# Tuning a helical minibinder against a Nudix hydrolase domain

The target is a Nudix hydrolase domain-containing protein from the Parcubacteria group, and the sequence used here may be one domain of it. The site spans several strands and their neighboring loops, where aromatic side chains lie among charged ones.

Target sequence: MDDKKLFRVIITAIVVKDKKYLVLQRAGWEKRWPLRWTVPGGKISTEDYTQRPKDAGEWWYNVLESTLRREVKEEAGIKIKNIRYVTSLADAPEDNYPTIVISCLSDWSGGKIKFDHSMVDFKWVNLKEAKKIDLIEGIYDELVMAEQVRQGKTIGEIKISKSRPKKHNKRNKIS

Starting binder, 63 residues: TREELEESLEAFEEYLARNQERLAKTPPGDPEAKKYRWLIPFLERKIAELRAEIAAVEAEERQ

Backbone model:
């Protein structure tokens, strides 16, 4: 095969409850983005769906949904429903496998926040509040796009937010 | 709101208790122990902050 570049596939779940979005803080021991804020999500793995019978021939259906429900449950302890597409984003590093991220919106459907894994804090935020949070690059734009999906916009109608970087704000790490 | 703050406090208190138990069951040389030792004081500080916020909300409600 000429094209050897295979994508790592990440899926994220923006969870909305009462018009506010769930954001989670990463632990201080994380190599990437310690103490920064994100939305629930993770890598798609075959273990998420191969435990059940195939749905048609060689295929399993609804594999993104399976991963999203697992990641949200593991990271935040809650249930979700009404999963729908928001956007996709990708990088193209010269010296590593590229990543594609499929960003989805979902509705909270039960449970109380229960941490595990490497998440150490949570907040339910609207867009104004989200501006004050140290979100990983791109997450705020995804929240703005998710808001448009909530308002009924579809793929061709969503406007990509063009956030302009502010000067870097140095903050002391909270120990 | 006060209800939201109390729900958060419950979540952090449960998480603290669970990780205190995990640390107690973790051999001293296990790399995982460092994660629990980092996390416990972090959670204690978050709990103290939440309790202060709840107290402030309660004081305002009495006025």
């Amino acid at each position: 095969m000429d094209d050897k570049k295979l994508f790592r596939v990440i899926i994220t779940a923006i969870v909305v409850k009462d018009k506010k979005y769930l954001v989670l803080q990463r632990a201080g021991w994380e190599k990437r983005w310690p103490l920064r804020w994100t939305v629930p999500g993770g890598k798609i793995s075959t273990e998420d769906y191969t435990q059940r019978p195939k749905d048609a021939g060689e295929w399993w259906y609804n594999v993104l949904e399976s991963t999203l429900r697992r990641e949200v449950k593991e990271e935040a302890g809650i249930k979700i429903k009404n999963i729908r597409y928001v956007t996709s984003l990708a990088d193209a590093p010269e010296d590593n496998y590229p990543t594609i991220v499929i960003s989805c919106l979902s509705d909270w459907s039960g449970g109380k926040i229960k941490f595990d894994h490497s998440m150490v804090d949570f907040k339910w935020v609207n867009l104004k509040e989200a501006k004050k949070i140290d979100l990983i690059e791109g997450i705020y734009d995804e929240l703005v796009m998710a808001e448009q999906v909530r308002q009924g916009k579809t793929i061709g109608e969503i406007k990509i937010s063009k956030s302009r970087p502010k000067k870097h704000n140095k903050r002391n790490k909270i120990s | 709101t006060r209800e939201e703050l109390e729900e958060s406090l419950e979540a952090f208190e449960e998480y603290l208790a669970r990780n205190q138990e995990r640390l107690a069951k973790t051999p001293p040389g296990d790399p995982e122990a460092k994660k629990y030792r980092w996390l416990i004081p972090f959670l204690e500080r978050k709990i103290a902050e939440l309790r202060a916020e709840i107290a402030a909300v309660e004081a305002e409600e009495r006025q």

Every structure and binding effect described here is computed rather than measured.

The binder presents two helices. Helix 1 runs along the target from Lys112 to Phe122, while helix 2 covers the target's Trp29, Leu35, Val120 and Asp121. Each variant is made from the current lead, the best design so far, and is compared with it.

## R18G

The R18G variant is dropped, as it is predicted to bind the target worse. In helix 1, the binder's Arg18 hydrogen bonds to the backbone of target Phe115, although it also lies near the like charge of target Lys114. Glycine removes that bond and favors helices poorly, and either effect may outweigh the relief from repulsion. The variant cannot be placed reliably on the target, so its contacts are unknown.

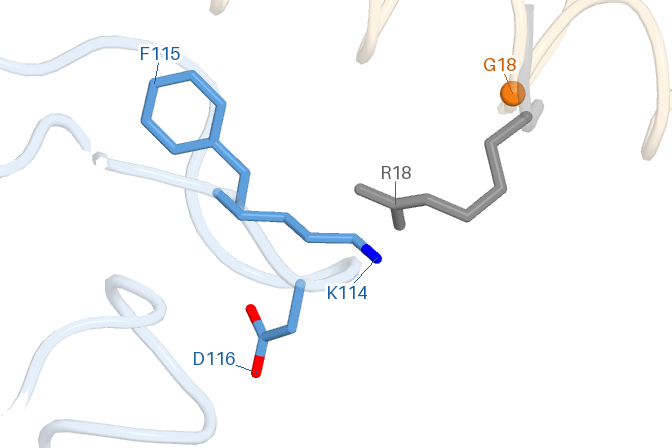
R18G beside target Lys114, Phe115 and Asp116, with the old side chain in gray, the new residue in orange and the target's residues in blue. Here and below, any dashes link polar atoms that lie close in one sampled model; the text counts only contacts that most of the models share.

## L39W

The predicted outcome of L39W for engagement of the target is a large loss. The binder's Leu39, in helix 2, rests against target Trp29 and Val120. With tryptophan there, no dependable binding geometry emerges. Its double ring is probably too bulky for the space, and the starting design remains the current lead.

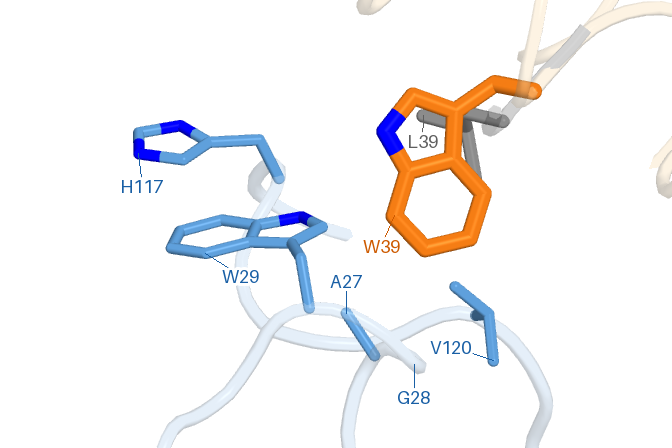
L39W with target Trp29, His117 and Val120.

## S8Q and F12L

Here is what S8Q and F12L together do to this binder: they raise its predicted affinity greatly. Both sit in helix 1. Ser8 simply lies against target Phe122, whereas the longer Gln8 keeps that contact and adds hydrogen bonds to target Asp121 and the Phe122 backbone. Leu12 touches target Phe115 and Asp121, as Phe12 did.

The effects spread along the helix. Binder Glu4 gains a salt bridge to target Lys20, and binder Glu7 pairs with target Lys17 and meets Phe122. Binder Tyr15 loses its hydrogen bonds to the target backbone at His117 and Met119. The helix may be settling differently, though this variant cannot divide the credit between the mutations. Both are carried forward.

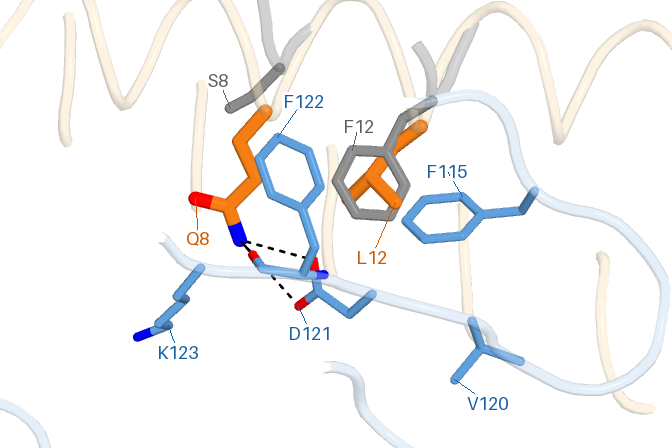
S8Q and F12L with target Phe115, Asp121 and Phe122.

## E4Y and W38Q

The variant with E4Y and W38Q is discarded, with far weaker predicted binding. E4Y removes the charge that pairs with target Lys20. W38Q takes from helix 2 a broad ring that covers target Gly28, Trp29 and Leu35, a surface glutamine is unlikely to cover as well. The modelled complex is too uncertain to interpret, and either mutation could be responsible.

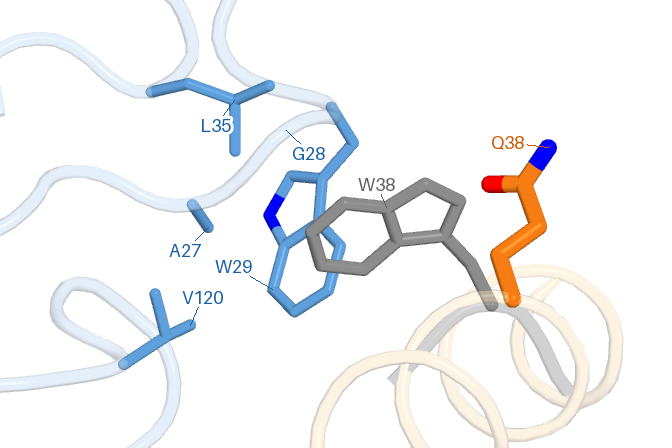
W38Q near target Gly28, Trp29 and Leu35, with the variant laid onto the earlier design's pose.

## A11D and E14D

For A11D with E14D, the computed outcome is a large loss of engagement. In helix 1 of the current lead, Ala11 nestles against target Ile113 and Phe122, and Glu14 lies along target Lys114. The variant finds no convincing placement. Asp11 would press a charge against nonpolar side chains, Asp14 would have a shorter reach, and both could weaken the helix, but these possible causes cannot be separated.

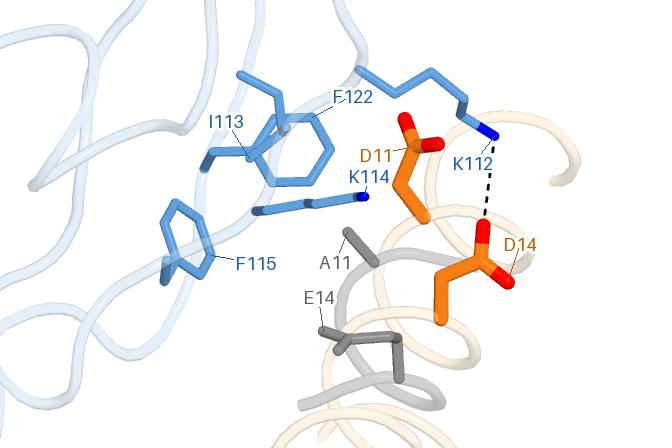
A11D and E14D with target Ile113, Lys114 and Phe122.

## E4L

E4L raises the binder's predicted affinity. Glu4 forms a salt bridge with target Lys20, and Leu4 replaces it with packing against the same residue. Lysine has a long hydrocarbon stem beneath its charged tip, and covering that stem may be worth more than an ion pair that competes with water. Leucine also suits a helix well. E4L joins S8Q and F12L in the current lead.

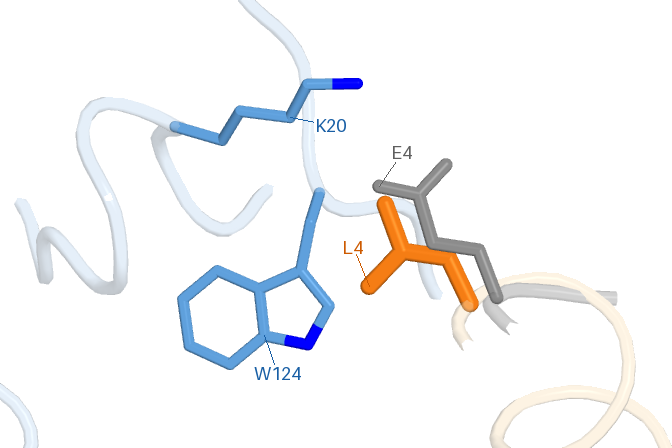
E4L with target Lys20 and Trp124.

## N19W

The N19W variant is rejected, since it is expected to bind far worse. The binder's Asn19, in helix 1, has no lasting contact with the target, while Trp19 reaches target His117. That contact does not explain the loss, but it shows that touching more of the target need not improve a design.

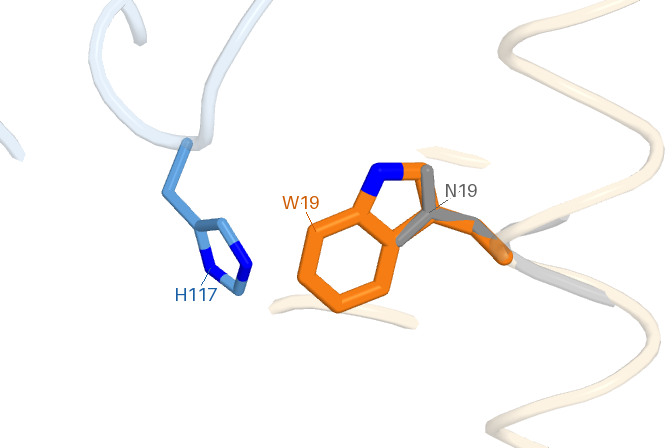
N19W with target His117.

## L12F

The predicted outcome of L12F, which restores the starting residue, is a large loss of engagement. Either side chain meets target Phe115 and Asp121, but the surroundings change. Binder Gln8 loses its hydrogen bond to target Asp121, and binder Glu7 and Arg18 lose their packing on target Phe122 and Lys114, respectively.

This reversal isolates position 12 and shows that leucine matters in the current lead. The larger ring plausibly keeps the rest of the helix from seating closely. Leu12 stays.

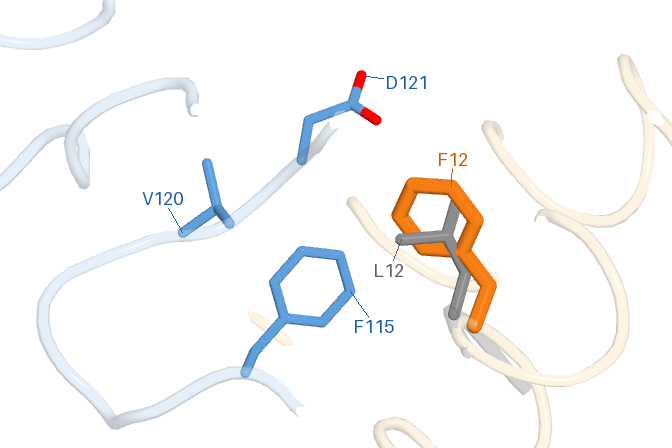
L12F with target Phe115, Val120 and Asp121.

## E44K

E44K leaves predicted affinity about where it was. Neither glutamate nor lysine at this helix 2 position makes steady contact with the target, which probably explains why even a charge reversal is tolerated. The current lead keeps Glu44.

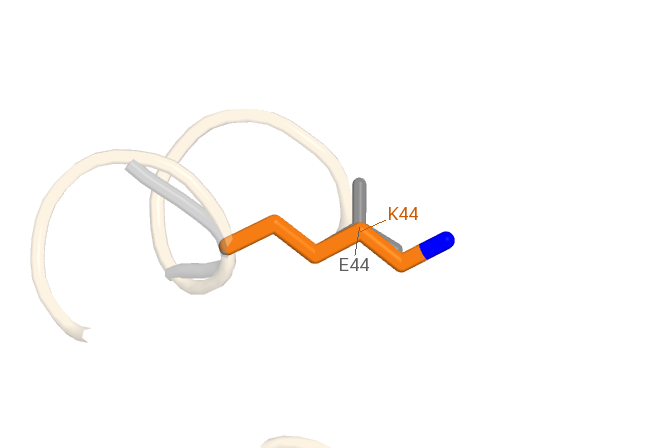
E44K, with no target residue close enough to be drawn.

## K34R

The K34R variant brings no real gain or loss in predicted binding and is not retained. It exchanges one positive side chain for another in helix 2, and neither engages the target consistently.

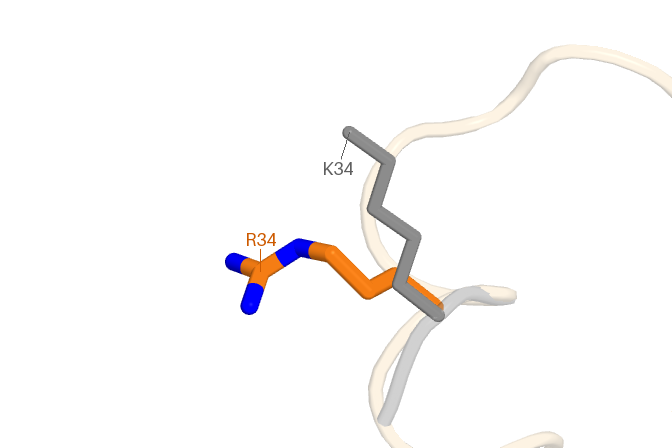
K34R, with no target residue near enough to appear.

## Y15M and L39N

The computed outcome of Y15M with L39N is essentially no change in engagement. In helix 1, Tyr15 lies against target Phe115, Asp116 and Val120 and hydrogen bonds to the Asp116 backbone. Met15 keeps the first two contacts and adds target His117, but gives up Val120 and the hydrogen bond.

In helix 2, Asn39 trades leucine's packing on target Trp29 and Val120 for hydrogen bonds to Trp29 and the target's His117 backbone. Binder Trp38 and Leu43 also pick up target Ala27 and Val120, respectively. A level result can mean two neutral mutations or two opposing ones. The pair is not carried forward.

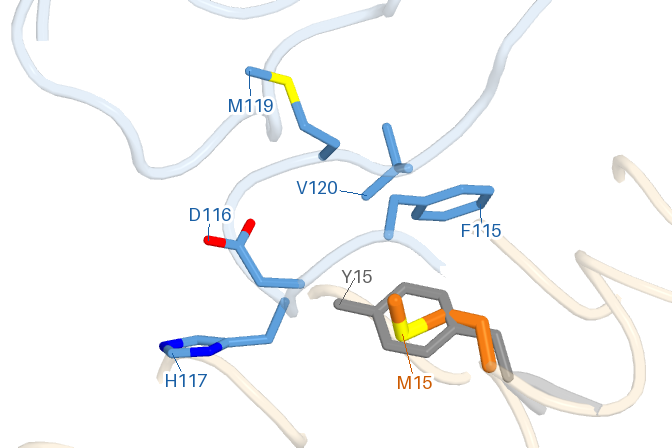
Y15M with target Phe115, Asp116, His117 and Val120.

## R51K

R51K keeps the binder's expected affinity roughly unchanged. This conservative exchange in helix 2 preserves the charge at a position with no stable target contact before or after. Arg51 is retained.

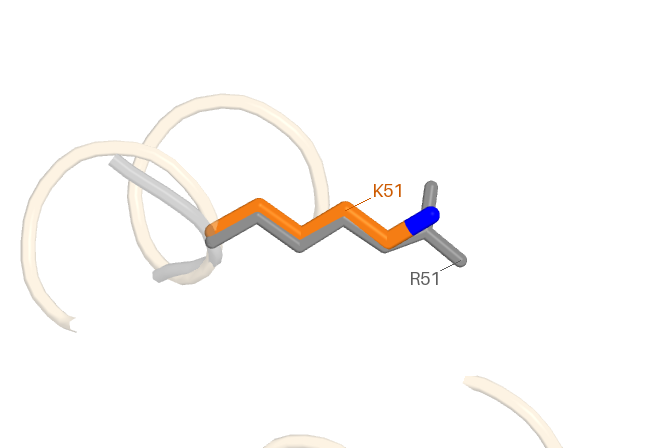
R51K, with no target residue within drawing distance.

## P27D

The P27D variant is predicted to bind about as well as the current lead. Replacing proline in the binder's loop could loosen the backbone, but neither residue holds a contact with the target, and the mutation is set aside.

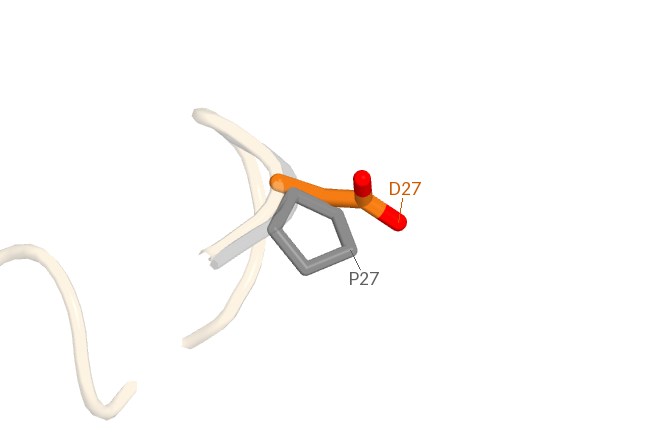
P27D, with no target residue close enough to show.

## L39W in the current lead

The predicted outcome of L39W, now alongside E4L, S8Q and F12L, is again a large loss. The leucine that meets target Trp29 and Val120 is gone, and once more the binder has no trustworthy position on the target. The improvements in helix 1 do not rescue what is probably crowding under helix 2.

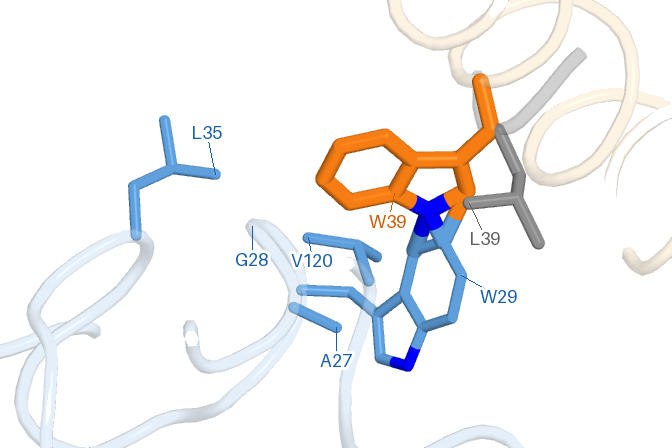
L39W with target Trp29, Leu35 and Val120.

## E7D

Here is what E7D does to this binder: it leaves modelled affinity about the same. Glu7 forms a salt bridge with target Lys17, lies against target Phe122 and hydrogen bonds to target Trp124. The shorter Asp7 only grazes Phe122. The contacts would suggest a loss, so perhaps these interactions contribute little, or a nearby negative charge is enough. The current lead keeps Glu7.

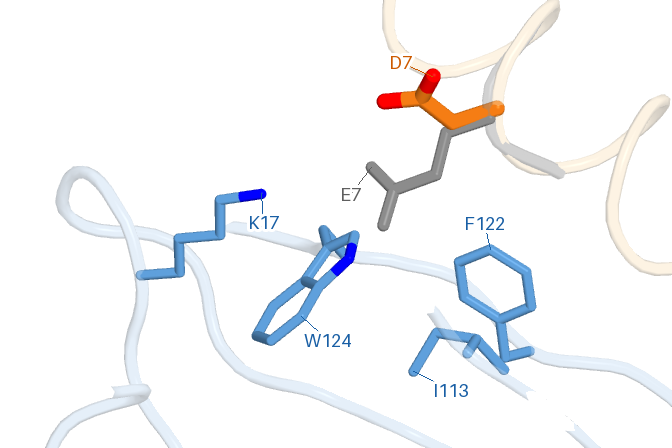
E7D with target Lys17, Phe122 and Trp124.

## L39N

The L39N variant is a keeper, predicted to bind the target better. Leucine's packing on target Trp29 and Val120 gives way to a hydrogen bond between Asn39 and Trp29, and the binder's neighboring Trp38 gains contact with target Ala27. A compact polar residue may satisfy the ring NH of Trp29 while letting helix 2 settle, which also fits the poor results with bulky tryptophan.

Because L39N helps alone but not together with Y15M, the methionine probably cancelled its benefit in that pair. L39N is carried forward.

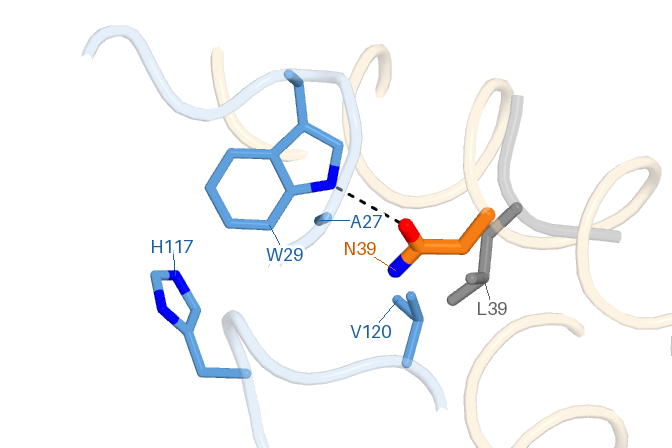
L39N with target Ala27, Trp29 and Val120.

## Q8L

The computed outcome of Q8L for engagement of the target is a large loss. Leu8 touches target Phe115 and Phe122, but its side chain cannot make glutamine's hydrogen bonds to target Asp121 and the Phe122 backbone. Binder Glu7 lets go of target Lys17 and Trp124 and bonds to the target's Ile113 backbone instead, while binder Ala11 exchanges target Ile113 for Phe115. Gln8 therefore appears to hold helix 1 in register, and it stays.

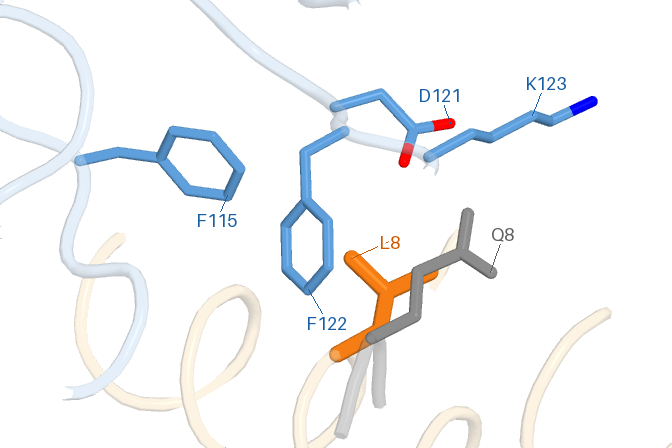
Q8L with target Phe115, Asp121 and Phe122.

## E7R

E7R sharply lowers the binder's predicted affinity. It replaces the glutamate that meets target Lys17, Phe122 and Trp124, and no reliable arrangement of the complex results. Since aspartate gives up most of those contacts at little cost, their loss alone is an unlikely cause. Arginine's positive charge beside Lys17, or its bulk, is more plausible.

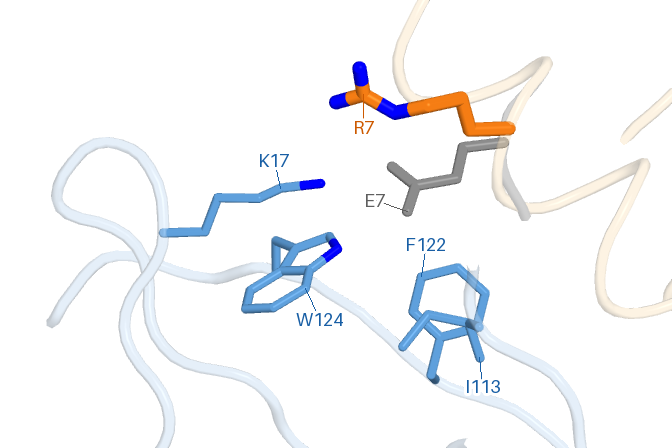
E7R near target Lys17, Phe122 and Trp124, with the variant laid onto the earlier design's pose.

## The final design

The best design carries E4L, S8Q, F12L and L39N. It is predicted to bind far better than the starting design, and its interface is modelled with confidence.

Final sequence: TRELLEEQLEALEEYLARNQERLAKTPPGDPEAKKYRWNIPFLERKIAELRAEIAAVEAEERQ

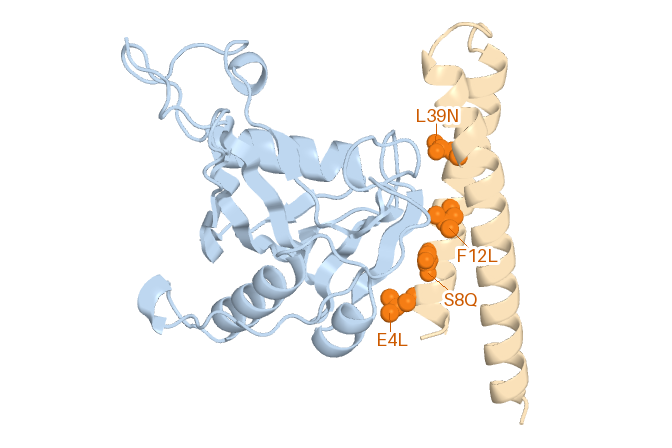
The whole final complex, with the target in pale blue, the binder in pale orange and the side chains that differ from the start as orange spheres.

## What this target wants from a binder

Along helix 1, the predictions favor leucine at position 4 against target Lys20 and Trp124, glutamine at 8 to hydrogen bond with target Asp121 and Phe122, and leucine over phenylalanine at 12 beside target Phe115. Position 7 accepts either acidic residue near target Lys17. Binder Arg18, and probably Tyr15, are worth keeping against the target loop around Phe115 and Asp116. The binder's small Ala11 fits against target Ile113 and Phe122, although it is tested only in a pair.

Along helix 2, the predictions favor a compact hydrogen-bonding asparagine at 39 facing target Trp29. Binder Trp38 supplies broad aromatic packing beside it, though it too is changed only in a pair. Binder Glu10, Arg22 and Lys46 form modelled salt bridges with target Lys112, Asp116 and Asp121, respectively, whose value is untested.

The predictions disfavor tryptophan at binder positions 19 and 39, arginine at 7, leucine at 8 and glycine at 18, as well as the pairs E4Y with W38Q and A11D with E14D. The mutations tried away from the interface, at 27, 34, 44 and 51, make little difference to predicted binding.